Mutations in an antibody Fv against Staphylococcus aureus Sle1

The target was the peptidase C51 domain of Sle1, an N-acetylmuramoyl-L-alanine amidase from Staphylococcus aureus. Its site consisted mostly of loops rich in aromatic residues, together with a helical stretch carrying asparagines, aspartates and alanines.

Target sequence: ASATTTNRGYNTPVFSHQNLYTWGQCTYHVFNRRAEIGKGISTYWWNANNWDNAAAADGYTIDNRPTVGSIAQTDVGYYGHVMFVERVNNDGSILVSEMNYSAAPGILTYRTVPAYQVNNYRYIH

Starting Fv: VH: EVQLVQSGAEVKKPGSSVKVSCKASGYNVILLEAHWVRQAPGQGLEWIGEINTKNGKTKYNQKFKDRATLTVDKSTSTAYMELSSLRSEDTAVYYCARLVLYRGKPPGIVWGQGTLVTVSS VL: DIQMTQSPSSVSASVGDRVTITCKASQSIGDYLAWYQQKPGKSPKLLIYKAYGRASGVPSRFSDSGSGTDFTLTISSLQPEDFATYFCQQWYEGTWTFGGGTKVEIK

Modelled complex:
């Protein structure tokens, strides 16, 4: 992996790993989506609730402010949950894409997180 | 390297409880889920359960769900397994095992040295 | 619960022999299988996470094959230090189940 400082001062290391996350899970989707935008992440971060700690150890910037292409992460649930930020709206809400949230594993869904809930998540840049 | 050190051997009477500790030490490592596994004399390995050390949530083997309690003290990096209503067939070596993550490497697993629990009258 | 059926329960072999040990899962577990070696009086030692390969320091004579429900551990040329009991283990969806073990005896 290489470590870089990109995009508004965020440190965004880039990995070129095969996706070893379980097919159809939230982690699987977000891994693929990050790879698609040239910001591939490690395949070794384990469960979603560990992604903030694992990303920090790999040198990623983590804060409470969403950006397009960042990973929204929560510890809620046994394994936690991760989502890909597709859009940041002018009203402060965000559009996320995710798997294994409201639909079965492997089914991609989108939802809008209203502005007052955006700070409930950590964002891995 | 990460090391897991378990509490010492115990001799218990039927009907009592035992609590085994597992203290982790290590540098530059993320400690993931803790698992507990036992091995009766001359027998194979039997999973008791896991604890997610970030949120404290647990999963148990159905065989043990009514008698086993897994806890963690994050401030001391120590995991605990308590087994109540002990019977002679609970005589076994009890192991802790922890998933570990080193920077840039696949997850690994580290095992404690084992704790012999003997249940006899 | 996912049951792991491991065979044989024991095998006697000579140094240099090829030893194979099989595990069958009661349902598909994909590649979520691990192999362990345990010597008397010691904790289990990870040999292989199928998803990630051989653990660090494990000799190349240890290899695995299979996917889904049928898995094999192979020791290509048995050495005296390979006298031990071997276990398979599934870790699909966060639960663990072990095979019954295979005791490998030299000679």
């Amino acid at each position: 992996a290489s470590a870089t400082t990109t995009n508004r001062g965020y440190n965004t290391p880039v990995f070129s790993h095969q996706n070893l996350y379980t097919w159809g899970q939230c982690t699987y989707h977000v891994f693929n989506r990050r790879a698609e935008i040239g910001k591939g992440i490690s395949t070794y971060w384990w469960n979603a609730n560990n992604w903030d700690n694992a990303a920090a150890a790999d040198g990623y910037t983590i804060d409470n402010r969403p950006t397009v292409g960042s990973i929204a992460q929560t510890d809620v649930g046994y394994y936690g949950h991760v989502m890909f930020v597709e859009r940041v709206n002018n009203d402060g809400s965000i559009l996320v894409s995710e798997m294994n949230y409201s639909a079965a594993p492997g089914i991609l869904t989108y939802r809008t997180v209203p502005a007052y809930q955006v700070n409930n998540y950590r964002y891995i840049h | 390297e990460v090391q897991l050190v378990q509490s010492g051997a115990e001799v218990k009477k039927p009907g009592s409880s035992v609590k085994v500790s597992c203290k982790a030490s290590g540098y530059n490592v993320i400690l993931l889920e803790a698992h507990w596994v036992r091995q009766a004399p001359g027998q194979g390995l039997e999973w008791i359960g896991e604890i997610n050390t970030k949120n404290g949530k647990t999963k148990y083997n159905q065989k043990f769900k009514d008698r086993a309690t897994l806890t963690v003290d994050k401030s001391t990096s120590t995991a605990y397994m308590e087994l109540s209503s002990l019977r002679s067939e609970d005589t076994a070596v009890y192991y802790c095992a922890r998933l570990v993550l080193y920077r840039g490497k696949p997850p690994g697993i580290v095992w404690g040295q084992g704790t012999l629990v003997t249940v006899s009258s | 619960d996912i049951q792991m059926t491991q065979s044989p329960s024991s095998v006697s072999a000579s140094v240099g022999d090829r030893v194979t040990i099989t595990c069958k899962a009661s349902q598909s577990i994909g590649d979520y299988l691990a192999w362990y070696q345990q010597k008397p009086g010691k904790s289990p030692k990870l040999l292989i996470y199928k998803a990630y390969g051989r653990a660090s320091g494990v000799p190349s004579r240890f290899s695995d094959s299979g996917s889904g429900t049928d898995f094999t551990l192979t020791i290509s040329s048995l050495q005296p230090e390979d006298f031990a009991t071997y276990f398979c283990q599934q870790w699909y969806e966060g639960t663990w189940t072990f095979g019954g073990g295979t005791k490998v005896e030299i000679k």

The structures and outcomes below were all computed, so they are plausible estimates rather than measurements. Residues are numbered sequentially along each chain, without an antibody numbering scheme. Binder residues are marked heavy-chain or light-chain. Each trial was made on, and compared with, the best design up to that point, called the working design.

1. With heavy-chain P106W, binding was expected to decrease relative to the starting design. The CDR-H3 proline had rested against target Y44, and the tryptophan did too, but heavy-chain P107 and light-chain Y52 both lost contact with that ring. The bulky indole may have disturbed the packing around it. New polar contacts, including a salt bridge from heavy-chain R103 to target D58, apparently did not compensate, and the proline stayed.

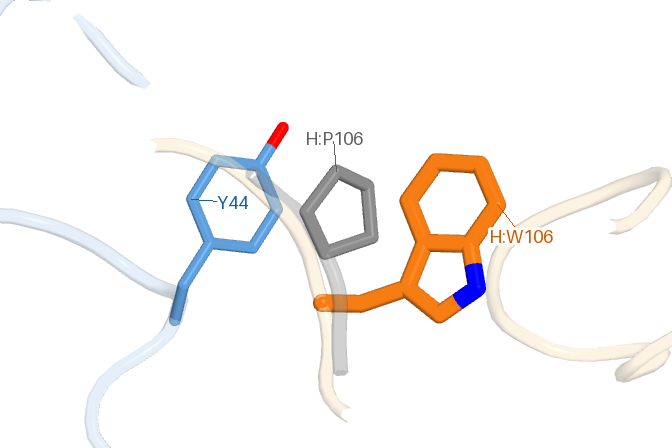
Heavy-chain P106W beside target Y44, with the old side chain in gray, the new one in orange and the target in blue. These views use one predicted model apiece and draw its polar contacts as dashes; the description keeps to bonds found in a majority of the models.

2. When heavy-chain I30S was included, the binder was predicted to fall far short of the working design. In CDR-H1, the isoleucine had lain against N53 and A54 of the target helix, whereas serine only grazed target N53 and A57. Hydrogen bonds to target W46, G77 and Y78 also disappeared, although others formed elsewhere. Serine was probably too small and polar to cover this part of the helix, and the mutation was dropped.

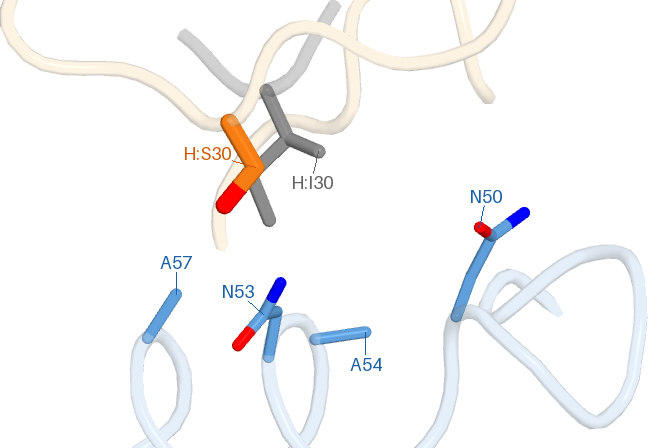
Heavy-chain I30S with target N50, N53, A54 and A57.

3. Next to the working design, the heavy-chain K57S variant was predicted to bind worse. Both side chains at this CDR-H2 position touched target Y78, while nearby heavy-chain N55 traded a hydrogen bond to the backbone of target Y78 for one to that of target D75. The long aliphatic stem of lysine may have covered the ring better, though the contacts did not settle the cause. Lysine was retained.

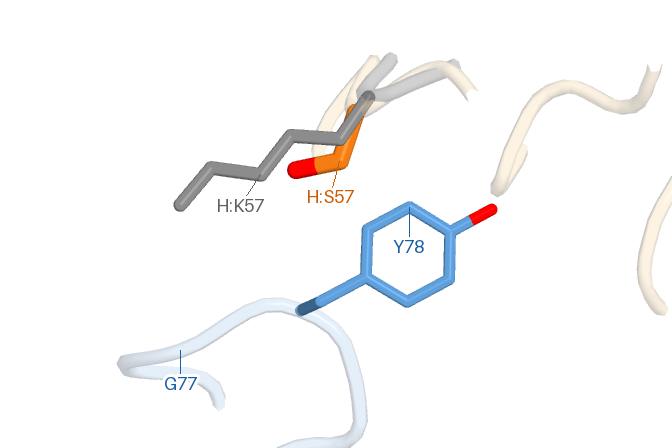
Heavy-chain K57S with target G77 and Y78.

4. Light-chain W91V pushed predicted binding downward. The CDR-L3 tryptophan had packed against target W46, which valine could hardly reach. Target W46 also lost its contact with heavy-chain L32 and its hydrogen bond with heavy-chain E33. The smaller residue seems to have loosened the pocket that both chains formed around this ring, and it was not kept.

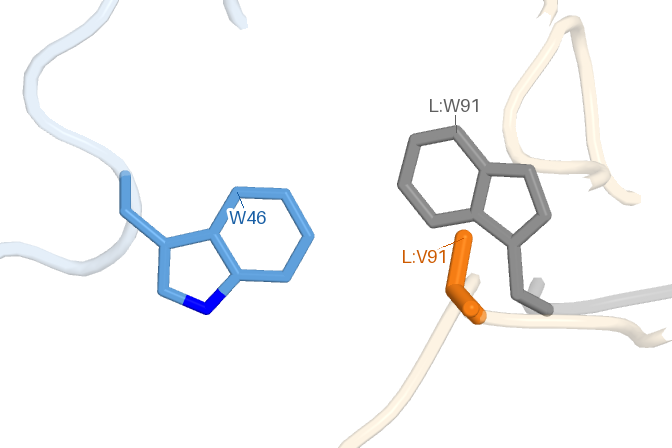
Light-chain W91V with target W46.

5. Once heavy-chain K54N was introduced, binding was expected to drop sharply. This CDR-H2 lysine had formed salt bridges with target D52 and D75 and lain against target N49 and D75. Asparagine preserved the hydrogen bond to the target N49 backbone and added one to target N50, but gave up the salt bridges and the packing. A short, neutral amide was probably a poor substitute for a long, positive side chain between the aspartates. Lysine stayed.

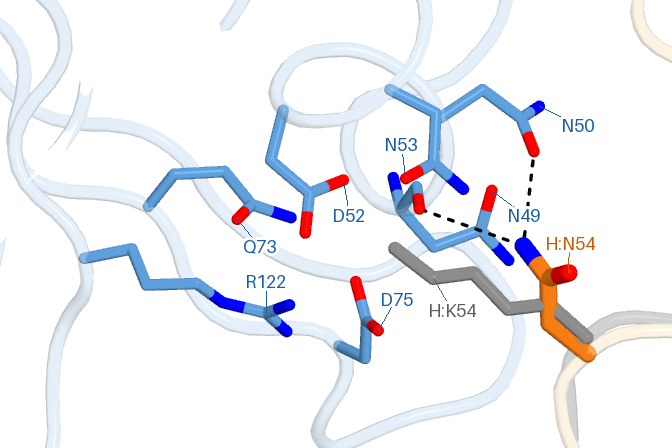
Heavy-chain K54N among target residues including N49, N50, D52 and D75.

6. With heavy-chain I30N and heavy-chain E50L included, the binder was predicted to underperform the working design by a wide margin. The asparagine touched target N53 and hydrogen-bonded to its backbone, but lacked the isoleucine's contact with target A54. In CDR-H2, leucine could not replace the glutamate's hydrogen bond to target Y78 and only brushed that residue. Either mutation or both could have been responsible, and neither was carried forward.

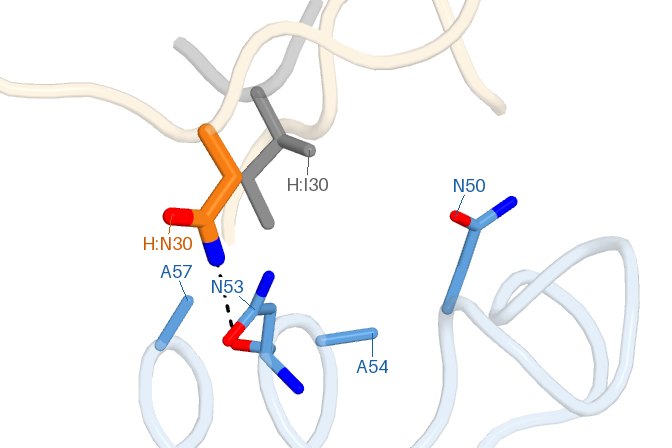
Heavy-chain I30N with target N50, N53, A54 and A57.

7. Compared with the working design, the light-chain A51R variant was predicted to bind better. The CDR-L2 alanine had scarcely reached target L20, while arginine donated a hydrogen bond to its backbone. Heavy-chain I30 also gained contact with target A57. The longer side chain probably helped by spanning the gap to the target loop, and the mutation entered the working design.

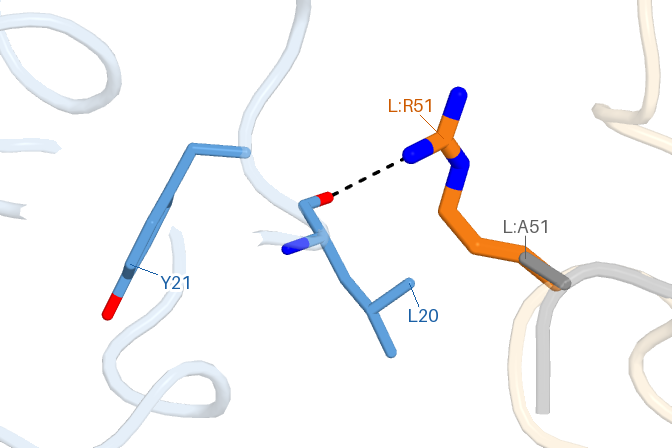
Light-chain A51R with target L20 and Y21.

8. Together, heavy-chain K54Q and heavy-chain N55S pushed predicted binding steeply downward. The lysine had paired with target D52 and D75, and the asparagine had hydrogen-bonded to the backbone of target G77 and Y78. The variant could not be placed reliably on the target, so its new contacts were unknown. Loss of the positive charge would fit trial 5, but the serine's share could not be separated. Both mutations were discarded.

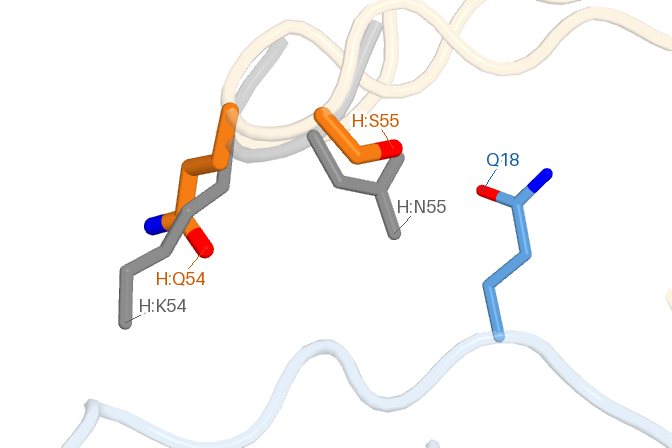
Heavy-chain K54Q and N55S near target Q18, with the old binder superimposed on the new pose.

9. With heavy-chain L99Y, binding was expected to stay level with the working design. Leucine and tyrosine at this CDR-H3 position both sat against target W46. Heavy-chain E33 and E50 gained contacts with target Y79 and Y78 respectively, while light-chain Y52 lost target W46 and heavy-chain I30 lost target A57. The ring appeared to fit without a net benefit, so leucine remained.

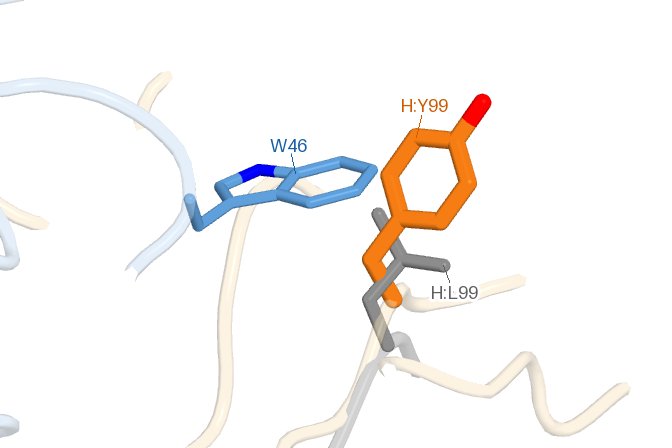
Heavy-chain L99Y with target W46.

10. Carrying light-chain Y32K, the binder was predicted to outbind the working design. The CDR-L1 tyrosine had hydrogen-bonded to target T22, and lysine did the same while also lying against it. Light-chain R51 gained a hydrogen bond to target T22 and packing against target L20, and heavy-chain E50 settled against target Y78. A slimmer, more flexible side chain may have let the light chain fit this target loop more closely. The mutation was kept alongside light-chain A51R.

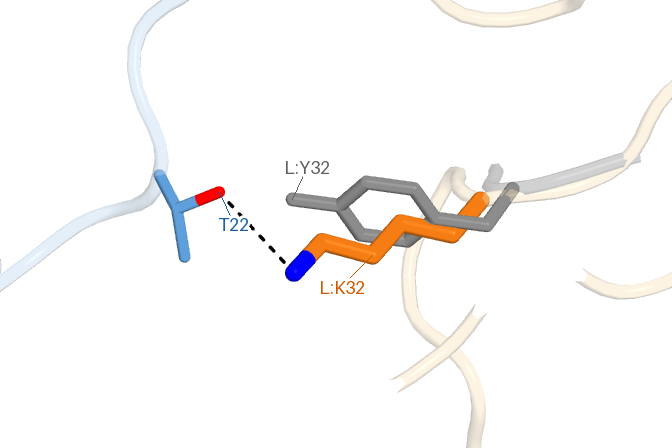
Light-chain Y32K with target T22.

11. Next to the working design, the heavy-chain P106Y variant was predicted to bind far worse. Tyrosine met target Y44 as proline had. Elsewhere, heavy-chain E50 lost its packing against target Y78 and heavy-chain N52 gained a hydrogen bond to target N49, changes that hardly explained so large a drop. Taken with trial 1, the result suggested that CDR-H3 depended on proline's compact shape or restricted backbone. Proline was again retained.

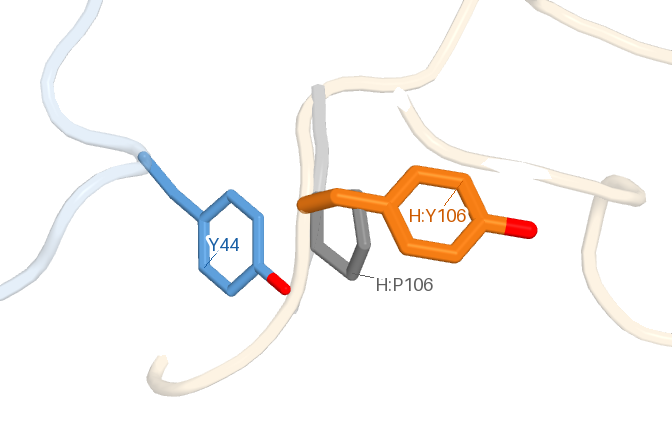
Heavy-chain P106Y with target Y44.

12. Heavy-chain T58Q with heavy-chain L99V left predicted binding essentially where it was. In CDR-H2, glutamine was as marginal to target Y78 as threonine had been. In CDR-H3, valine maintained the leucine's contact with target W46. Along with trial 9, this suggested that heavy-chain position 99 accepted hydrophobic side chains of quite different sizes. Neither mutation was adopted.

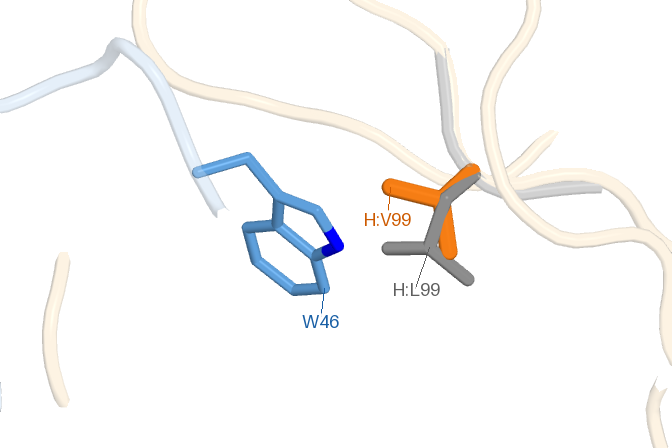
Heavy-chain L99V with target W46.

13. Once heavy-chain N52Q and light-chain R51I were made, binding was expected to increase slightly. In CDR-H2, the asparagine's hydrogen bond to the target Y78 backbone gave way to a glutamine that bonded to target N49 and lay against target Y78 and Y79. Isoleucine lost the arginine's hydrogen bonds to target L20 and T22 but stayed against L20, a natural partner for a nonpolar side chain. The small gain could not be assigned to either mutation alone, and both joined the working design.

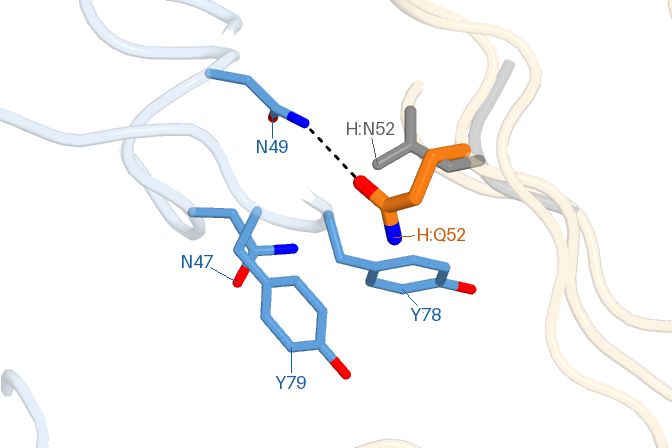
Heavy-chain N52Q with target N47, N49, Y78 and Y79.

14. With heavy-chain K59M included, the binder was predicted to track the working design closely. The CDR-H2 lysine had rested on target Y78 and hydrogen-bonded to both it and target Y79. Methionine kept only the packing, which suggested that the long stem mattered more here than the charged tip. The working design kept its lysine.

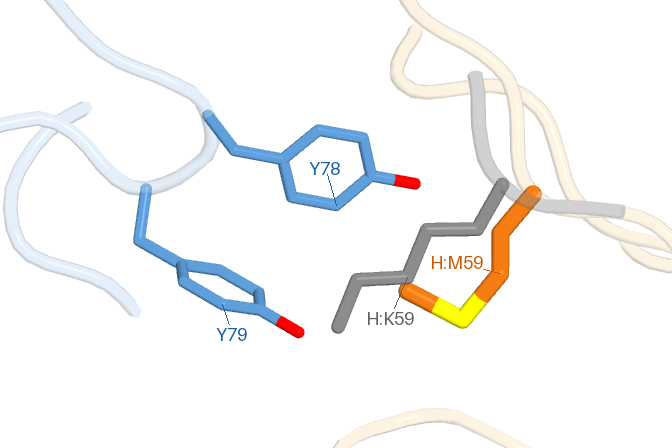
Heavy-chain K59M with target Y78 and Y79.

15. Set against the working design, the heavy-chain K105E variant was predicted to bind about equally well. Both residues at this CDR-H3 position made only glancing contact with target Y44, and no other contacts changed. The side chain was probably too peripheral for a charge reversal to matter, and the mutation was left out.

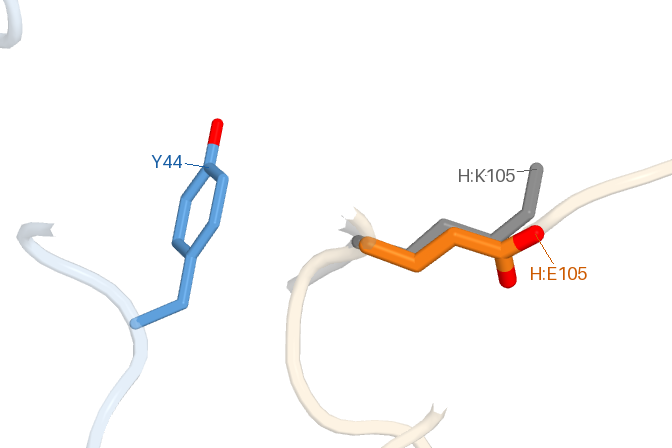
Heavy-chain K105E with target Y44.

16. Light-chain W91F moved predicted binding in neither direction to any clear extent. Unlike the valine of trial 4, phenylalanine remained packed against target W46, so a smaller aromatic ring seemed sufficient. Elsewhere, heavy-chain N55 lost its hydrogen bonds to target G77 and Y78, while heavy-chain K57 and light-chain E93 gained bonds to the same loop. Tryptophan stayed.

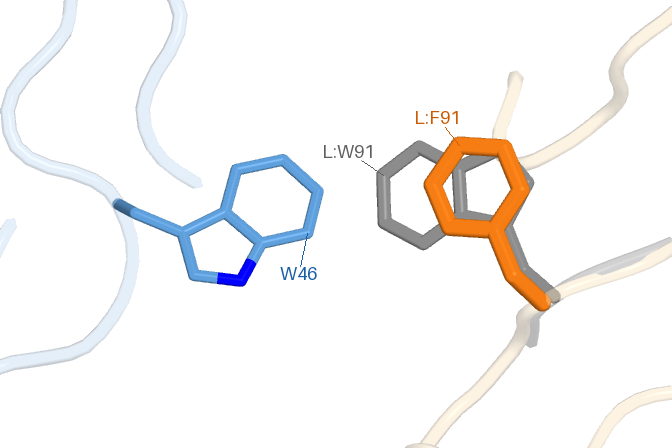
Light-chain W91F with target W46.

17. With light-chain I51L, binding was expected to remain level with the working design. Both isomers lay against target L20. Light-chain E93 gained a backbone hydrogen bond to target Y79, and light-chain Y52 lost contact with target W46. Reaching the target leucine apparently mattered more than where the side chain branched, and isoleucine was retained.

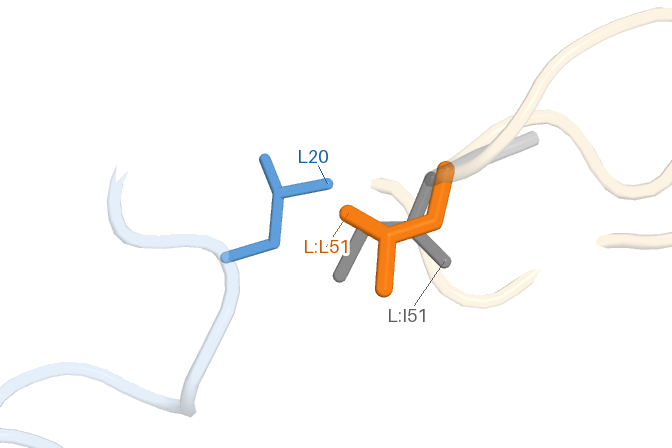
Light-chain I51L with target L20.

The best design overall was the one from trial 13, which differed from the start by heavy-chain N52Q, light-chain Y32K and light-chain A51I, the last reached by way of arginine. It was predicted to bind far better than the starting Fv, and its interface was modelled with confidence.

Final Fv: VH: EVQLVQSGAEVKKPGSSVKVSCKASGYNVILLEAHWVRQAPGQGLEWIGEIQTKNGKTKYNQKFKDRATLTVDKSTSTAYMELSSLRSEDTAVYYCARLVLYRGKPPGIVWGQGTLVTVSS VL: DIQMTQSPSSVSASVGDRVTITCKASQSIGDKLAWYQQKPGKSPKLLIYKIYGRASGVPSRFSDSGSGTDFTLTISSLQPEDFATYFCQQWYEGTWTFGGGTKVEIK

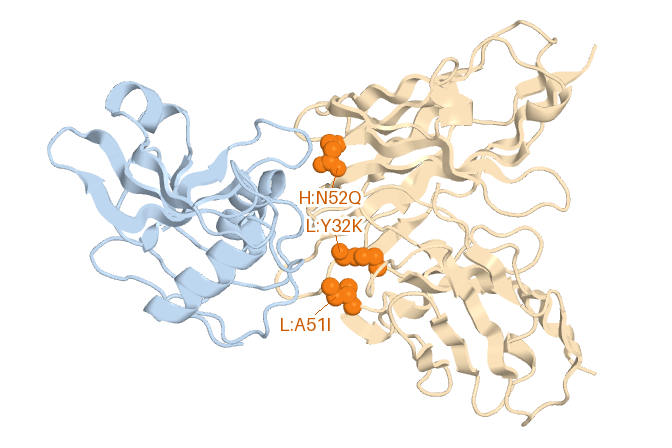
The whole final complex, with the target in pale blue, the binder in pale orange and the side chains that differ from the start as orange spheres.

The predictions most strongly favored keeping a long, positive side chain at heavy-chain 54 for target D52 and D75, a nonpolar one at heavy-chain 30 for the target helix, and proline at heavy-chain 106 beside target Y44. Around target W46 they favored an aromatic ring at light-chain 91, while heavy-chain 99 accepted leucine, tyrosine or valine. At target Y78 and Y79 they leaned toward side chains long enough to lie along the rings: lysine at heavy-chain 57, lysine or methionine at heavy-chain 59, and possibly glutamine at heavy-chain 52, which was never tested alone.

The clearest predicted gains came at target L20 and T22, from lysine at light-chain 32 and a side chain longer than alanine at light-chain 51. The changes to avoid, on these predictions, were neutral amides at heavy-chain 54, small polar residues at heavy-chain 30 or 57, bulky aromatics at heavy-chain 106, and a small aliphatic residue in place of the ring at light-chain 91.